The target is UPF0235 protein C4571_02780 from a Candidatus Parcubacteria bacterium, possibly just one domain of it: MKIFVKVKPRSKKDGVLKIDTAHFEVRTTSPSREGRANASVIEALARRLGVPKSKIEIIAGSKSRQKVFEILE

The starting binder is an antibody Fv, numbered sequentially along each chain: VH: EVKLEESGGGLVQPGRSMKLSCVASGFTFSKNAMNWVRQSPEKGLEWIAQIEPPLLNYETYYSDSVKGRFTISRDDSKSSVYLQMKNLRSEDMGIYYCTWSNSKDENWGQGTSVTVSS VL: DVVMTQTPLSLPVSLGDQASISCRSSQSVQYSPSLQALHWYLQKPGQSPKLLIHRATRRASGVPDRFSGSGSGTDFTLKISRVEAEDLGVYFCSQDFESPDTFGGGTKLELK

This is the structural model for those sequences.
Amino acid sequence: MKIFVKVKPRSKKDGVLKIDTAHFEVRTTSPSREGRANASVIEALARRLGVPKSKIEIIAGSKSRQKVFEILE
Amino acid sequence: EVKLEESGGGLVQPGRSMKLSCVASGFTFSKNAMNWVRQSPEKGLEWIAQIEPPLLNYETYYSDSVKGRFTISRDDSKSSVYLQMKNLRSEDMGIYYCTWSNSKDENWGQGTSVTVSS
Amino acid sequence: DVVMTQTPLSLPVSLGDQASISCRSSQSVQYSPSLQALHWYLQKPGQSPKLLIHRATRRASGVPDRFSGSGSGTDFTLKISRVEAEDLGVYFCSQDFESPDTFGGGTKLELK
């Protein structure tokens, strides 16, 4: 299942807002939109969706505020 | 079937300017980010710049070594990406590749050579 | 910047040998245990680099199964089970975990 994530870095608090079944907004305390931010987004999505981090794969937009993740089953 | 063709390289004097071009085909150019990477004997492979597609407002990123001197741009109607290089230095010498990638594939052009000669 | 260190710098082989090339990053390039921002390229003489392995373990389209990648975090290995003449050239690793993208210095696979 593919999900589309808009990332808001440098937030005061981590958080996940579900927009619809395939679209999410993720707030992260990380100052960047890349590596460490991507890792933080994966952790936040794992927690919000109740899936292991190993089931969440970034497939596009690693440098972008708009990212595509695949949720493996 | 993906093709990337760079052009515009050559000999340039230090402090002068040069504009590189890359024409792309075989994928939906307007939906993809484009990059420039250079290769030199002294520094090896170096990522230089990236430009996002229109949906991401053409956002640009630069390596610190070229920030302020180089400008990446694109013309989606021509499936082309450009690198405007100003105030060239000897350390900018090398082969410049345009590249396209997504999470599954990556393609490099053949490269265009830039020689900075005093 | 994330420094990518490859060893060896030169790897002399005979055709049919197994080859092993190491890449070490100065910090973790791991998004999750199953997702590493580590890639391998082969540059044959006179050609541009070509993607060989992406995300540490996944062969790019058209890459034969004698190539395999492994590792996680900071330590990664590319193995070639039986070297063929078409495998000769310079191998690079790269990371795209943290800006700027960075590349290893290369490992030259060459005949003895």

The site spans the target's Arg33 to Ile42, a loop running into a helix, and Lys53 to Gln66, which takes in a strand and another loop. VL makes most of the starting contacts, while VH reaches Lys63 and Gln66. All structures and effects on binding here are computed, and none has been tested experimentally.

Does changing VH glutamate 52 to threonine and VL phenylalanine 97 to histidine help, hurt or do nothing? It is predicted to hurt. VH Glu52 only grazes the target's Ser64, whereas VL Phe97 packs against Gly35 and Arg36 and forms a backbone hydrogen bond with Gly35. The variant has no reliable pose, and either edit could be responsible.

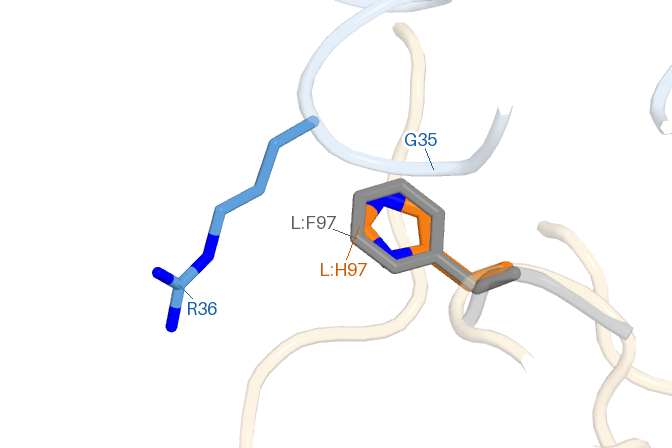
VL phenylalanine 97 to histidine near the target's Gly35 and Arg36, overlaid on the earlier pose, with the old side chain gray, the new one orange and the target blue. Each close-up shows one of several predicted models, with close polar atoms joined by dashes; the text follows the consensus of the predictions, so the two can differ.

Suppose someone claims that VL phenylalanine 97 to leucine alone makes a better binder. Should we agree? No, predicted binding is worse, and the pose is uncertain. Leucine is hydrophobic too, so that property seems insufficient. A flat ring may lie better against the target's Gly35, which has no side chain to cover its backbone.

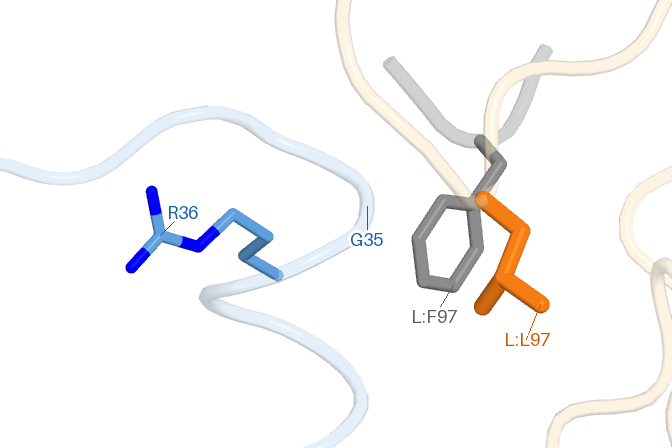
VL phenylalanine 97 to leucine, beside the target's Gly35 and Arg36.

Would VL tyrosine 31 to glycine, with VL glutamate 98 to lysine, bind better or worse? Worse, by prediction, with no dependable pose. Glycine gives up the ring that rests on the target's Gly35, Asn38, Ile42 and Ile58. Lysine reverses the charge of a residue that hydrogen-bonds to the Gly35 backbone. Either change could be costly.

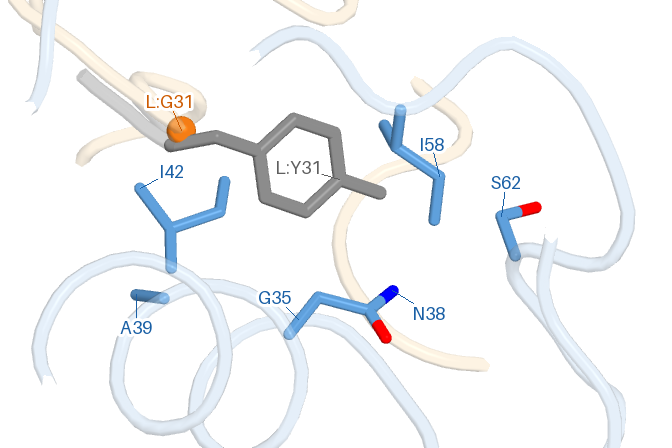
VL tyrosine 31 to glycine, overlaid on the earlier pose, with the target's Gly35, Asn38, Ile42 and Ile58.

If we change VL serine 32 to threonine and VL glutamate 98 to aspartate, which way does binding move? Sharply upward in the prediction, making this the best design so far, and both edits carry forward. VL Asp98 keeps the hydrogen bond to the target's Gly35 backbone and gains a salt bridge with Arg33, though it also sits near the like-charged Glu34. VL Thr32 only brushes Ile42 and Lys53, where serine packed on Lys53. The shorter acid may place its charge better, but the edits share the credit.

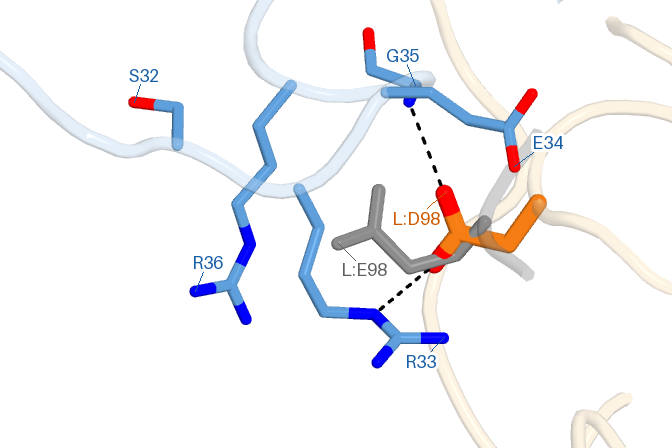
VL glutamate 98 to aspartate, with the target's Arg33, Glu34 and Gly35.

Does VH glutamate 52 to asparagine, with VL tyrosine 31 to phenylalanine, improve recognition? No, predicted recognition is much worse, and no pose is convincing. VH Glu52 has only slight contact with the target's Gly61 and Ser64. VL Tyr31 nestles among Gly35, Asn38, Ala39, Ile42 and Ile58, and phenylalanine removes just its hydroxyl. That group may matter, or the VH edit may do the damage.

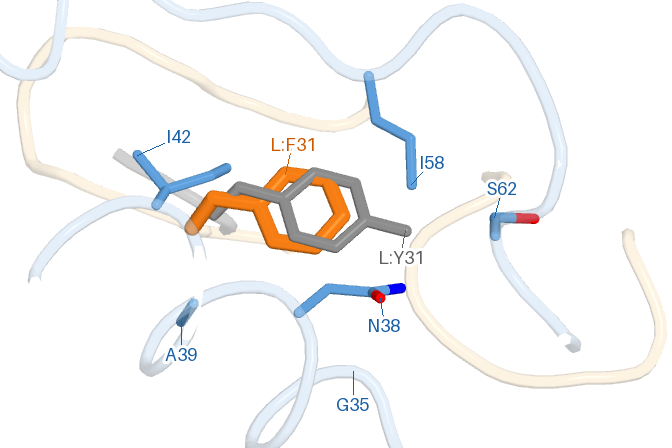
VL tyrosine 31 to phenylalanine, with the target's Gly35, Asn38, Ala39, Ile42 and Ile58.

How would you rate VH leucine 55 to tyrosine plus VL phenylalanine 97 to aspartate? The pair is predicted to hurt badly, and the complex cannot be modeled with confidence. VH Leu55 packs on the target's Phe4, where tyrosine may be too bulky. Aspartate puts a charge in place of the ring on Gly35. The two effects cannot be separated.

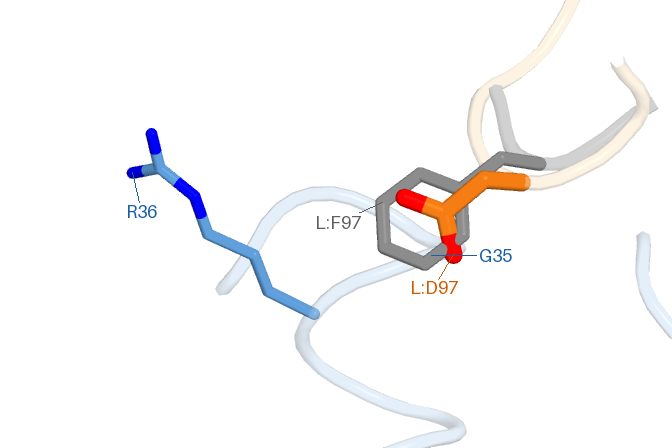
VL phenylalanine 97 to aspartate, overlaid on the earlier pose near the target's Gly35 and Arg36.

Is it fair to say that VL phenylalanine 97 to asparagine beats the best design so far? No, it is expected to bind far worse, with an uncertain pose. Asparagine could in principle keep the backbone hydrogen bond to the target's Gly35, so the loss points to the ring's packing surface.

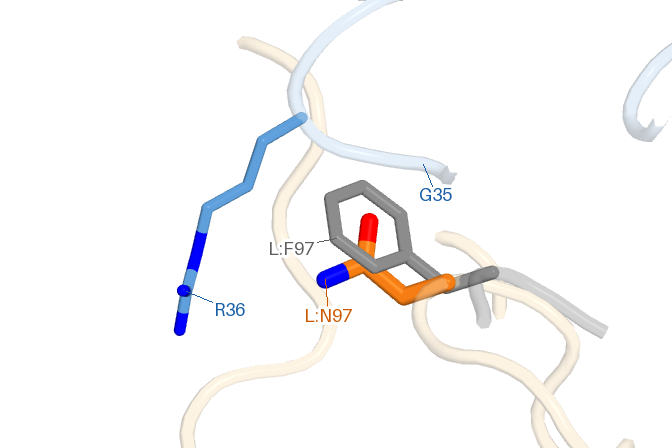
VL phenylalanine 97 to asparagine, beside the target's Gly35 and Arg36.

Is binding better or worse with VL serine 34 to valine and VL serine 99 to threonine? Much worse, in the model. Yet VL Val34 packs on the target's Ser54, which serine hardly reached. VL Thr99 keeps serine's backbone hydrogen bond to Glu34 and its packing on Lys63, and adds a hydrogen bond to Glu34. These contacts do not explain the drop.

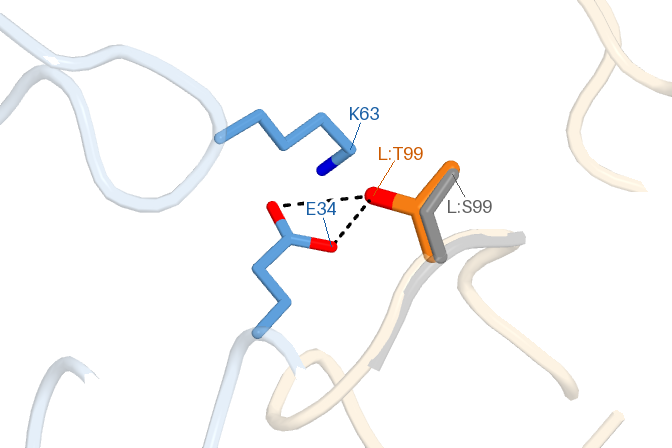
VL serine 99 to threonine, with the target's Glu34 and Lys63.

Where does binding go if we change VL leucine 35 to phenylalanine? Steeply downward, the prediction says, leaving no trustworthy pose. VL Leu35 packs against Glu57 on the target's strand, and a larger, rigid ring may not fit that space.

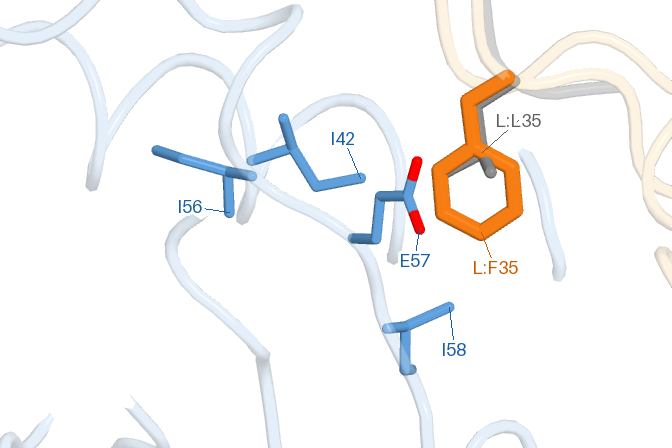
VL leucine 35 to phenylalanine, with the target's Ile42, Ile56, Glu57 and Ile58.

Is the target recognized better after VL phenylalanine 97 to methionine and VL aspartate 101 to serine? No, computed recognition falls sharply, and the pose is unresolved. Methionine swaps the ring on the target's Gly35 for a flexible chain, while serine lacks the charge for VL Asp101's salt bridge with Lys63. Both losses may contribute.

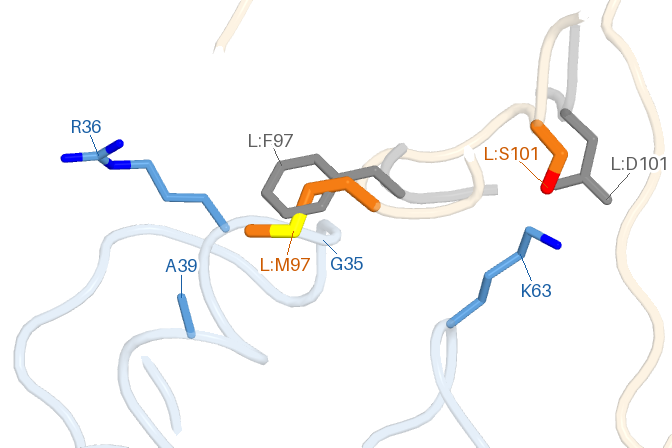
VL phenylalanine 97 to methionine and aspartate 101 to serine, with the target's Gly35, Arg36 and Lys63.

Is VL aspartate 98 to tryptophan helpful, harmful or neutral? Very harmful, by prediction. Tryptophan packs on the target's Arg36 and removes the like-charge pairing with Glu34, but gives up the Arg33 salt bridge and the Gly35 hydrogen bond. VL Ser99 also stops packing on Lys63. Polar contacts seem to be worth more here than bulk.

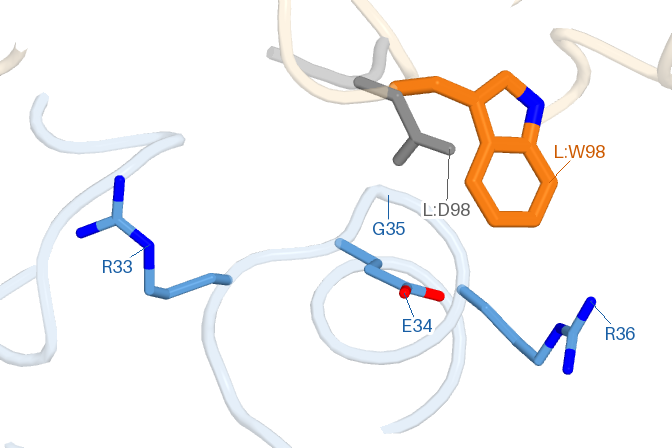
VL aspartate 98 to tryptophan, with the target's Arg33, Glu34, Gly35 and Arg36.

Would you agree that VH asparagine 57 to serine, with VL arginine 58 to proline, makes a stronger binder? The prediction disagrees: binding is far worse, with no settled pose. VH Asn57 just skims the target's Gln66, while VL Arg58 forms a salt bridge with Glu57. Proline removes that charge and restricts the backbone, making it the likelier cause, though neither edit is tested alone.

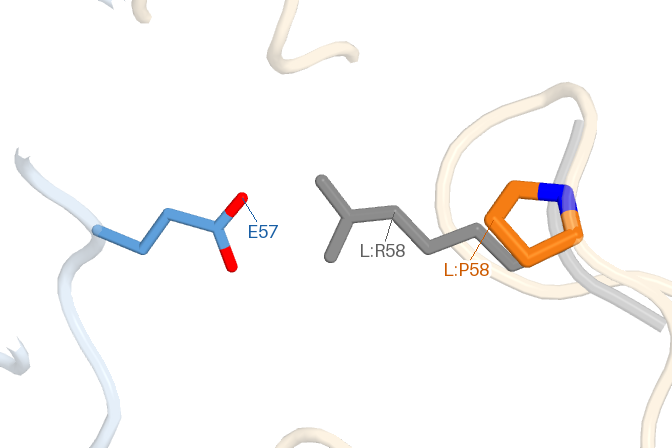
VL arginine 58 to proline, overlaid on the earlier pose beside the target's Glu57.

Would VL glutamine 36 to asparagine bind better or worse than the best design so far? Far worse, as modeled, and the pose is in doubt. VL Gln36 has no consistent contact with the target, so contacts offer no explanation. It may help shape the loop carrying VL Tyr31 and Leu35.

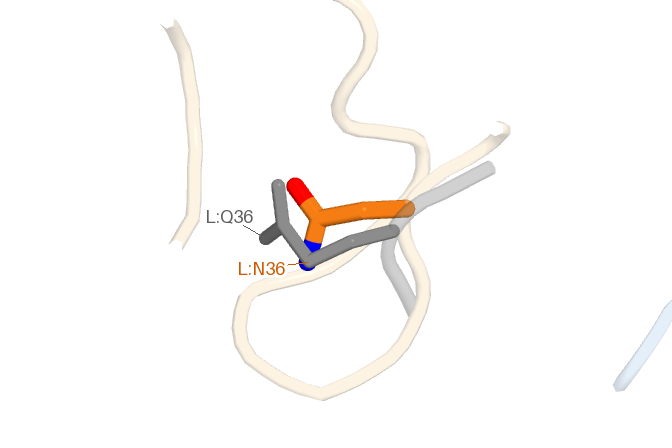
VL glutamine 36 to asparagine, with no target residue near enough to draw.

If the design takes on VH proline 53 to arginine, which way does binding shift? Upward in the prediction, so the edit stays and this becomes the best design so far. Proline has no lasting target contact, and arginine only grazes the target's Ala60. Elsewhere, VH Gln50 begins packing on Lys63 as VL Ser99 stops doing so. The benefit may be indirect, with the VH loop settling differently once proline's constraint is gone.

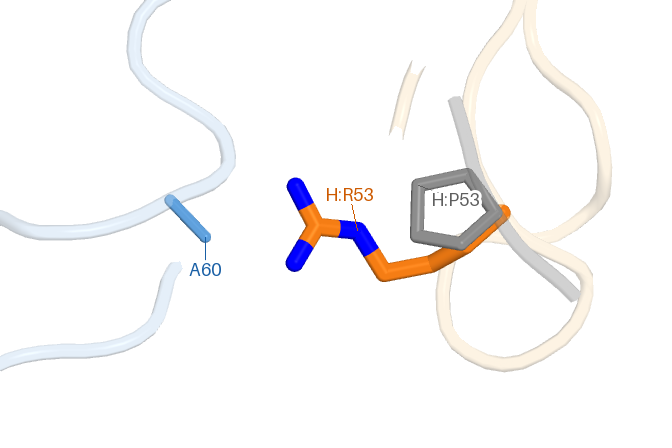
VH proline 53 to arginine, near the target's Ala60.

Does VL serine 99 to histidine improve recognition? No, predicted recognition worsens, and serine stays. Like serine, histidine hydrogen-bonds to the target's Lys63, and it adds a backbone hydrogen bond to Glu34. The contacts leave the decline unexplained, though the larger side chain may be harder to accommodate.

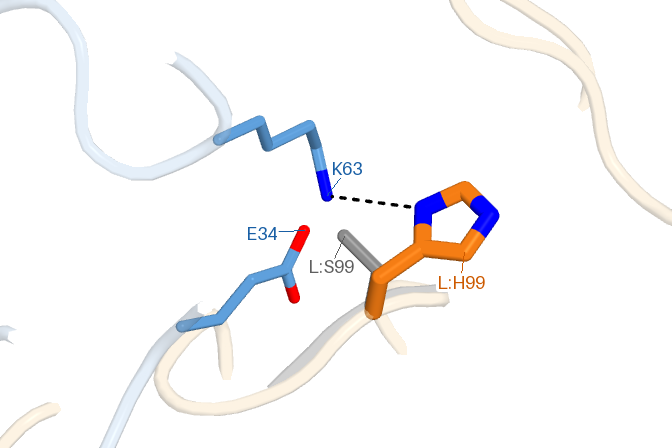
VL serine 99 to histidine, with the target's Glu34 and Lys63.

The best design overall carries VL serine 32 to threonine, VL glutamate 98 to aspartate and VH proline 53 to arginine. It has a confidently modeled interface and is predicted to bind far better than the start: VH: EVKLEESGGGLVQPGRSMKLSCVASGFTFSKNAMNWVRQSPEKGLEWIAQIERPLLNYETYYSDSVKGRFTISRDDSKSSVYLQMKNLRSEDMGIYYCTWSNSKDENWGQGTSVTVSS VL: DVVMTQTPLSLPVSLGDQASISCRSSQSVQYTPSLQALHWYLQKPGQSPKLLIHRATRRASGVPDRFSGSGSGTDFTLKISRVEAEDLGVYFCSQDFDSPDTFGGGTKLELK

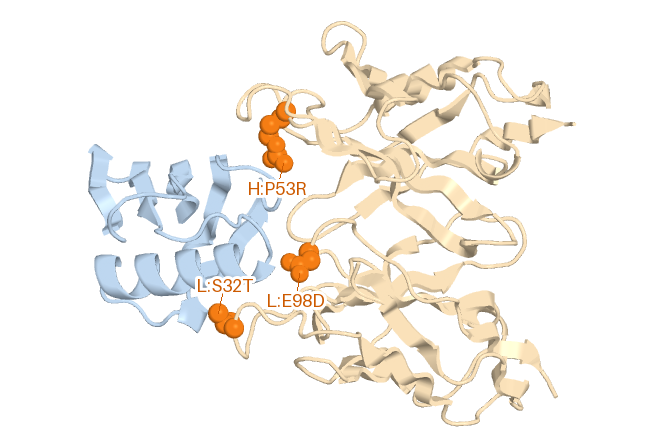
The final complex, target pale blue and binder pale orange, with side chains that differ from the start as orange spheres.

So what does this target want? Around its Gly35, the predictions favor aromatic packing from VL Phe97 and Tyr31, the latter also covering Ile42 and Ile58. They favor a short acid at VL 98, hydrogen-bonded to the Gly35 backbone, although its Arg33 salt bridge is absent from the final model. The round that introduces it also brings VL Thr32, which ends up against Lys53.

Elsewhere the favored design pairs opposite charges. VL Arg55 and Arg58 meet the target's Glu57, with VL Leu35 packed alongside. VL Asp101 meets Lys63, supported by the small, polar VL Ser99 and by VH Trp47, Gln50 and Tyr61. VH Leu55 and Leu56 cover Phe4 and Gln66, and arginine is preferred to proline at VH 53.

The predictions argue against replacing the ring at VL 97, adding bulk at VL 35, 98 or 99, and shortening VL Gln36. They also warn against judging an edit by its contacts alone, since a variant can add contacts and still be predicted to bind worse.